Student: The target is a PLAT domain-containing protein from Trifolieae.

Target sequence: MFQIDETRLTGGSCNYLITIKTSCSSPPHTTDEIGLLIGDANGFELYVQRLDGPDSETFKQCSTISFEILGPCVGKICQLYLFRNGTDGWRPETVTVHYNEYPPVTFNYDIFIPQGVSSGFNYCDNKN

Starting nanobody, numbered sequentially along the chain: EVQLVESGGGLVQAGGSLRLSCVASGITEPLEVMAWYRQPPGNERDWVATIYKKLELYADSVKGRFTVSRDNAKNTLYLQMNSLEPEDTATYYCWDVTRDIWGQGTLVTVSS

Tutor: All the structures and binding outcomes here are computational predictions, and none has been measured.

Student: What does K53R, in the binder's CDR2, do?

Tutor: It is predicted to leave binding about the same. Neither lysine nor arginine holds a steady contact with the target here, and the positive charge is conserved. The starting design remains our template, the best design so far, on which each mutant is built.

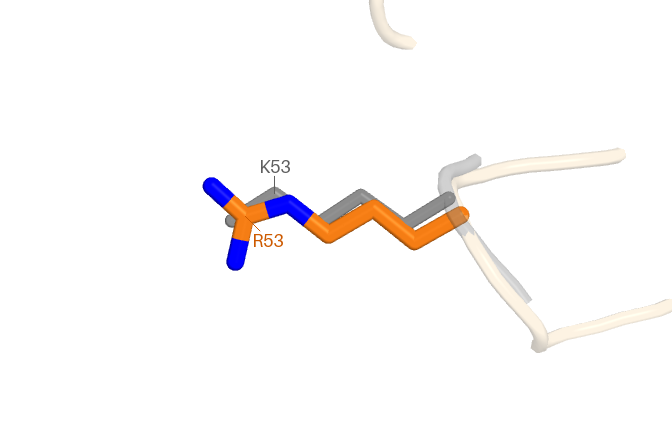
Close-up of K53R, with the old side chain gray and the new one orange; target residues, otherwise blue, are too distant to be drawn. In every panel, a dashed line is a polar contact in that particular model; the discussion ignores those that don't recur across predictions.

Student: And E32D, in CDR1?

Tutor: Predicted binding is again essentially unchanged. The glutamate has no stable partner, and the shorter aspartate, which carries the same charge, only grazes target S66. The template keeps E32.

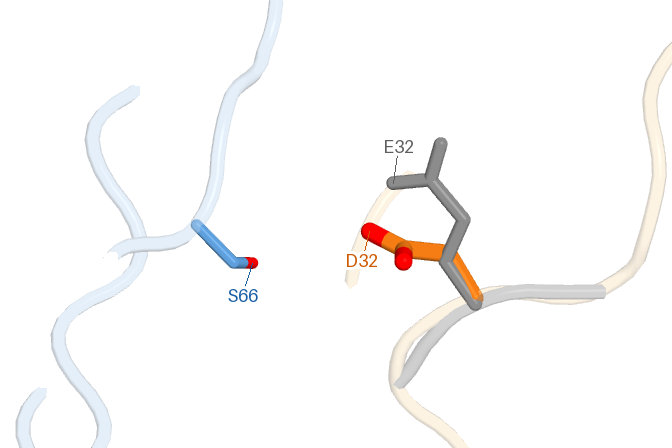
E32D, shown with target S66.

Student: How does L55I, in CDR2, fare?

Tutor: It is predicted to impair binding, so L55 stays. Leucine lies against target N15, L17 and E68, whereas isoleucine retains only E68, and binder L57 also loses touch with target N100. Isoleucine is just as large but branches nearer the backbone, a shape that probably covers these strands less well.

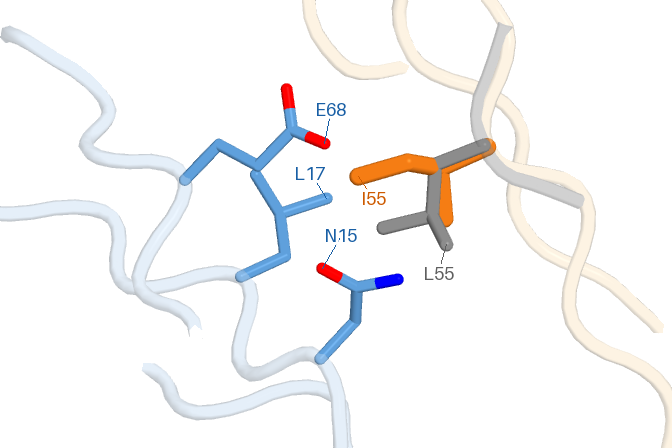
L55I, shown with target N15, L17 and E68.

Student: What about Y52H, in the same loop?

Tutor: This substitution is also predicted to impair binding and is dropped. Tyrosine rests on target L17 and S66. Histidine keeps L17, gives up S66 and hydrogen bonds to target E68, while binder L57 loses target N100. The added hydrogen bond apparently fails to make up for the lost packing.

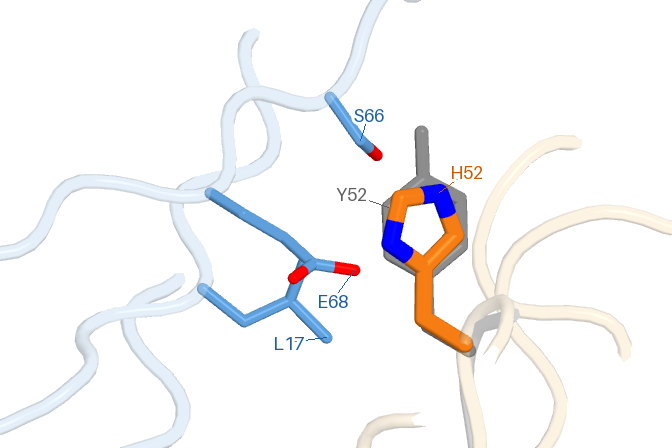
Y52H beside target L17, S66 and E68.

Student: What happens with L57F, further along CDR2?

Tutor: L57F is predicted to improve binding, and this mutant becomes the template. Leucine touches target H98 and N100, while phenylalanine reaches L17, H98 and Y99. The broad ring plausibly ties the hydrophobic surface at L17 to the region around H98. Its neighbours adjust too: binder Y52 now meets target E68 and binder K53 forms a salt bridge with it, although binder L55 lets go of target L17.

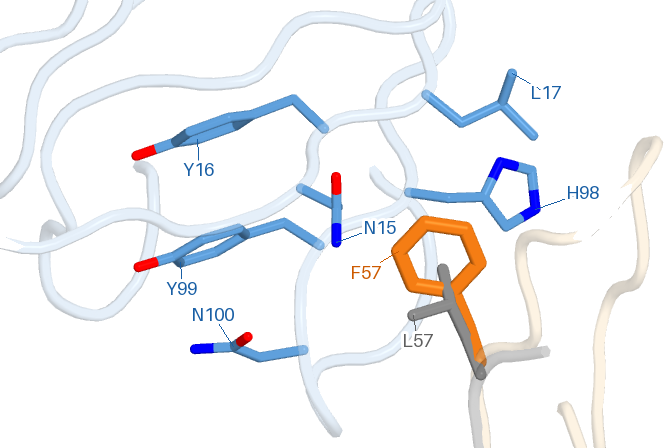
L57F among target residues including L17, H98, Y99 and N100.

Student: With F57 in place, what does V33L in CDR1 do?

Tutor: It is predicted to impair binding severely, so V33 is retained. Valine sits against target L17, and leucine adds target T19. Binder D60 also comes close to the like charge of target E101. The longer side chain may nudge the binder out of its preferred position, so touching more residues need not mean fitting better.

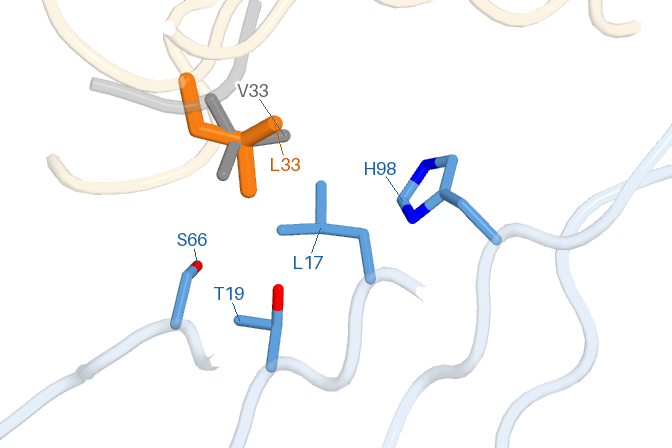
V33L with target L17, T19, S66 and H98.

Student: And L55Y, back in CDR2?

Tutor: That is predicted to impair binding greatly, and the template is unchanged. Tyrosine touches target N15 and E68, just as leucine does, so the contacts don't explain the result. One possibility is that a large, rigid ring fits this spot poorly.

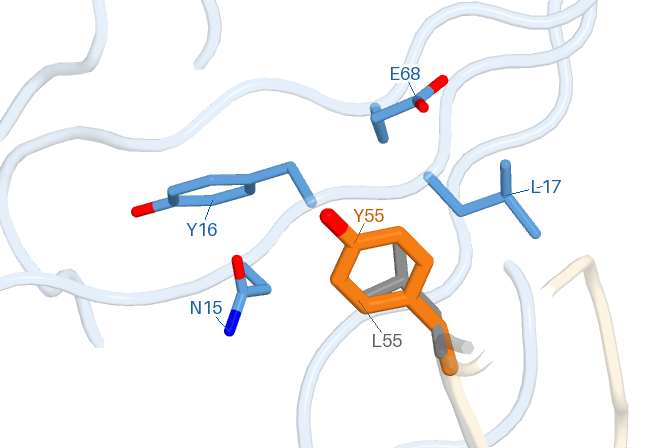
L55Y with target N15, Y16, L17 and E68.

Student: What is the effect of T50I, also in CDR2?

Tutor: The prediction is that it sharply impairs binding, so T50 stays. Threonine both nestles against target H98 and hydrogen bonds to it. Isoleucine touches target H98 and L17 but has no hydroxyl to make that bond. Binder Y52 and K53 also lose their hold on target E68, and binder F57 trades target L17 for N15. This suggests that the small polar side chain helps position the whole loop.

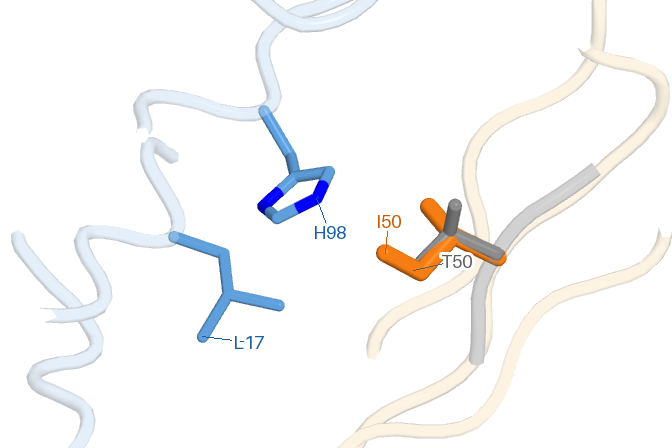
T50I beside target L17 and H98.

Student: What does V33Y do in CDR1?

Tutor: It is predicted to impair binding by a wide margin and is not carried forward. Valine contacts target L17, but the tyrosine mutant cannot be placed reliably, so its contacts are unknown. Together with V33L, it hints that there is little room for extra bulk here.

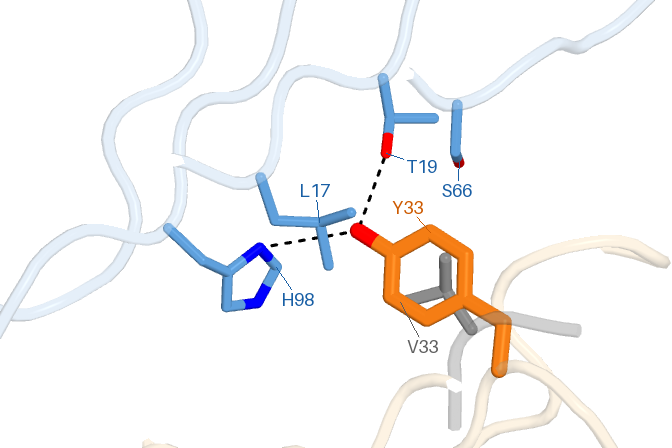
V33Y with target L17, T19, S66 and H98.

Student: How about L55F?

Tutor: This mutant is predicted to impair binding heavily, so leucine remains. Both side chains meet target N15 and E68, and again the contacts offer no explanation. Because phenylalanine fares like tyrosine, the aromatic ring is a likelier cause than tyrosine's hydroxyl.

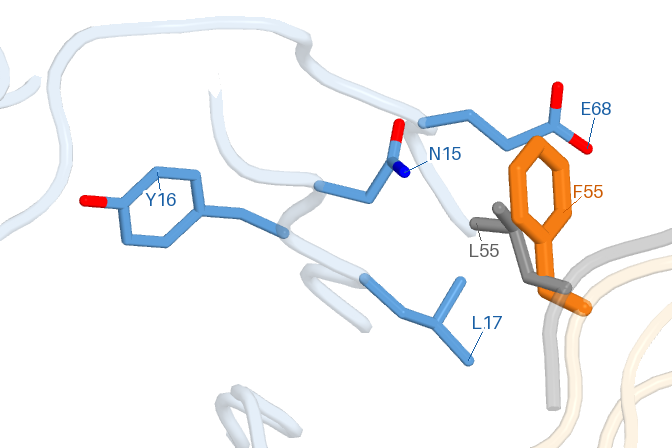
L55F with target N15, Y16, L17 and E68.

Student: K54E reverses a charge in CDR2. What follows?

Tutor: It is predicted to improve binding, and E54 joins F57 in the template. Neither lysine nor glutamate steadily touches the target. The gains appear elsewhere: binder framework residue W47 now leans on target H98, and binder T98, in CDR3, makes a backbone hydrogen bond with target T64. The effect seems indirect, perhaps a small shift in how the binder sits, though the contacts don't show how it arises.

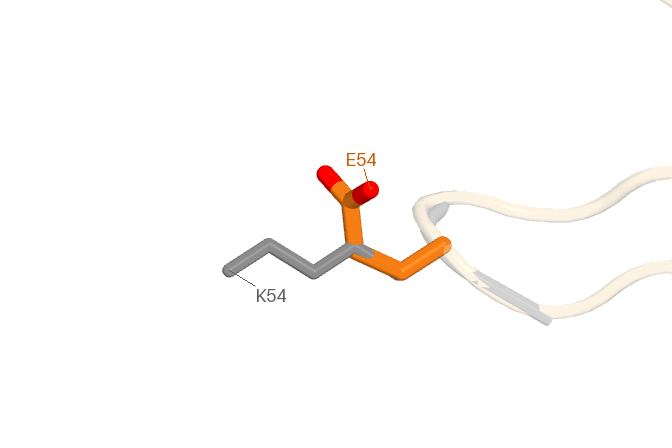
K54E, with no target residue near enough to be drawn.

Student: What does L55N do on that template?

Tutor: It is predicted to impair binding and is set aside. Leucine's packing against target N15 and E68 gives way to a hydrogen bond with E68. Asparagine is similar in outline but polar. Considering isoleucine and the aromatics as well, this position seems to prefer both leucine's shape and its nonpolar surface.

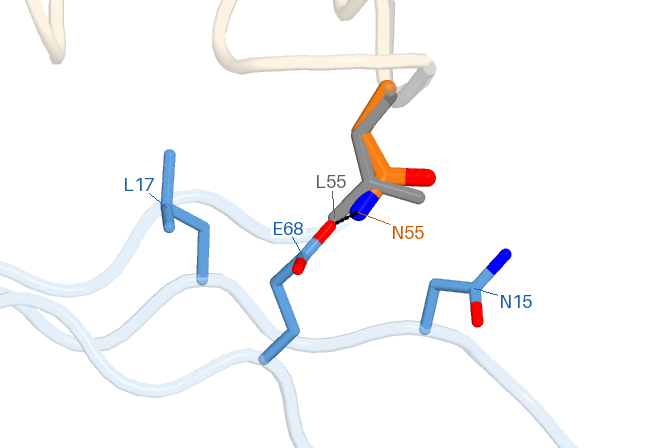
L55N beside target N15, L17 and E68.

Student: And its CDR2 neighbour, with E56P?

Tutor: Proline there is predicted to impair binding, so E56 stays. Neither residue has a lasting target contact that would account for this. Proline restricts the backbone and removes its amide hydrogen, which could disturb the placement of binder L55 and F57 on either side.

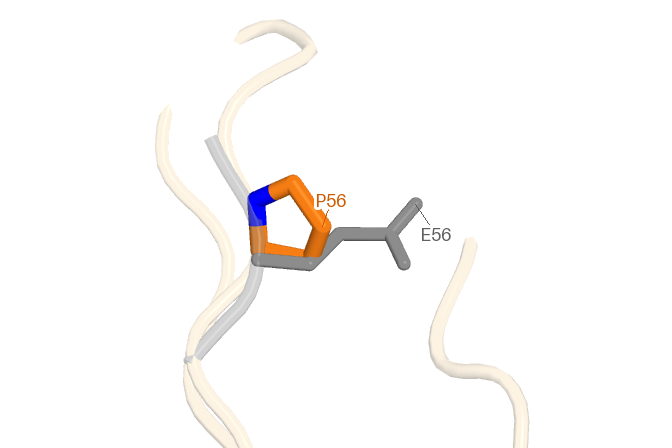
E56P, with no target residue near enough to be drawn.

Student: What about proline in CDR1, as V33P?

Tutor: It is predicted to impair binding, though less drastically than the larger substitutions at this position. Proline preserves valine's contact with target L17 and adds target S66, so no lost contact explains it. It avoids extra bulk but may suit the backbone poorly. The template keeps valine.

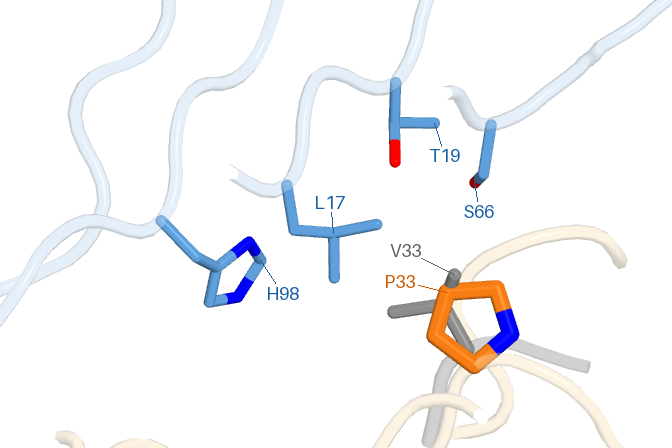
V33P with target L17, T19, S66 and H98.

Student: F57L restores the starting residue. How does that compare?

Tutor: The reversion is predicted to impair binding, so F57 is kept. In this template phenylalanine spans target L17, H98, Y99 and N100, while leucine reaches only H98. Binder W47 loses target H98, and binder D60 approaches the like charge of target E101. Binder K63 gains a salt bridge to that glutamate and binder V97 meets target H98, but these apparently cannot replace the ring's coverage.

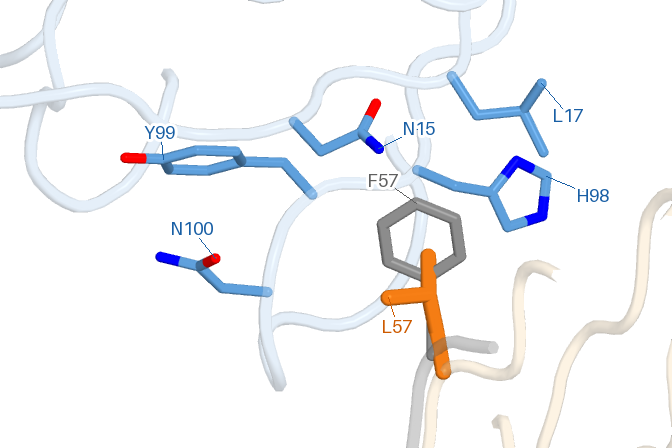
F57L among target N15, L17, H98, Y99 and N100.

Student: What comes of Y52S, in CDR2?

Tutor: Y52S is predicted to improve binding, and it enters the template. Tyrosine lies across target L17, S66 and E68; serine still touches L17 and hydrogen bonds to E68. Binder K53 and E54 now make backbone hydrogen bonds to target E68, with E54 also resting against it. In exchange, binder W47 loses target E101, and binder T98 loses its packing against target T64.

Removing the ring probably lets the loop close around the target's glutamate. Histidine also offers a hydrogen bond to E68, albeit on an earlier template, so serine's small size may matter as much as its hydroxyl.

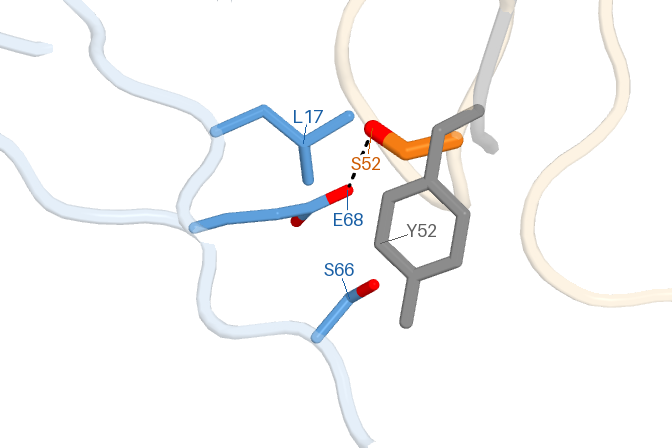
Y52S beside target L17, S66 and E68.

Student: And E54R, which makes that CDR2 position positive again?

Tutor: Binding is predicted to stay about level, so the template keeps E54. Both residues make the backbone hydrogen bond to target E68, and arginine replaces glutamate's packing there with a salt bridge, to no clear benefit. The backbone may matter most in this setting, and the result cautions against reading K54E as a simple preference for negative charge.

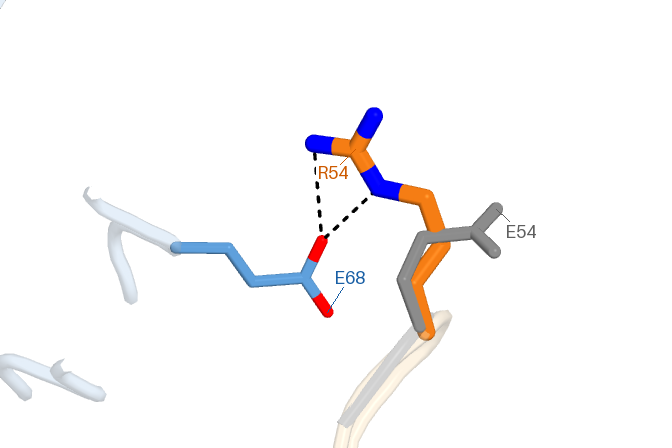
E54R beside target E68.

Student: Which design is best overall?

Tutor: The Y52S/K54E/L57F mutant. It is predicted to bind far better than the starting nanobody, and its interface is modelled with confidence.

Final sequence: EVQLVESGGGLVQAGGSLRLSCVASGITEPLEVMAWYRQPPGNERDWVATISKELEFYADSVKGRFTVSRDNAKNTLYLQMNSLEPEDTATYYCWDVTRDIWGQGTLVTVSS

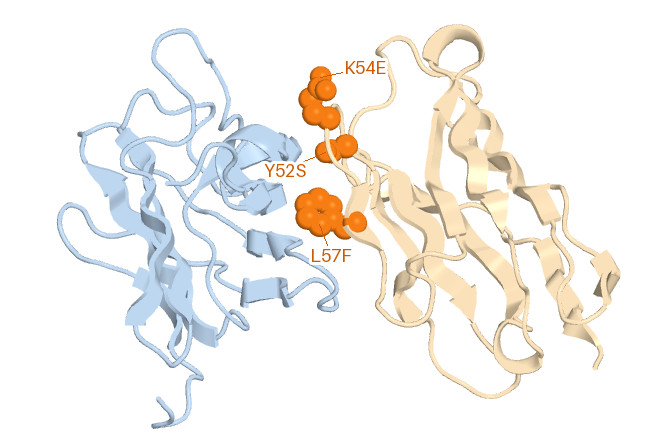
The whole final complex, with the target pale blue, the binder pale orange and the Y52S/K54E/L57F side chains as orange spheres.

Student: So what does this target want from a binder?

Tutor: The predictions favor a closely fitted CDR2 over the strands bearing target L17, E68 and H98. On the binder, that means phenylalanine at 57 to span target L17, H98 and Y99, and threonine at 50 to hydrogen bond with target H98. A small, polar serine at 52 engages target E68 alongside backbone hydrogen bonds from binder positions 53 and 54, where the side chains seem more negotiable. Leucine at 55 fits against target N15 and E68, and a compact valine at 33 in CDR1 covers target L17.

Around this core, binder W47 lies against target H98 and the Y102 to P104 loop, while binder K63 and D100 form salt bridges with target E101 and K21, respectively. No substitution tests those binder positions.

The predictions disfavor extra bulk at binder position 33, isoleucine at 50 and aromatic rings at 55 most strongly. They also argue against histidine at 52, isoleucine or asparagine at 55, leucine at 57, and proline at 33 or 56. Throughout, they seem to reward a side chain whose size and shape let its neighbours settle against the target more than one that simply adds a contact of its own.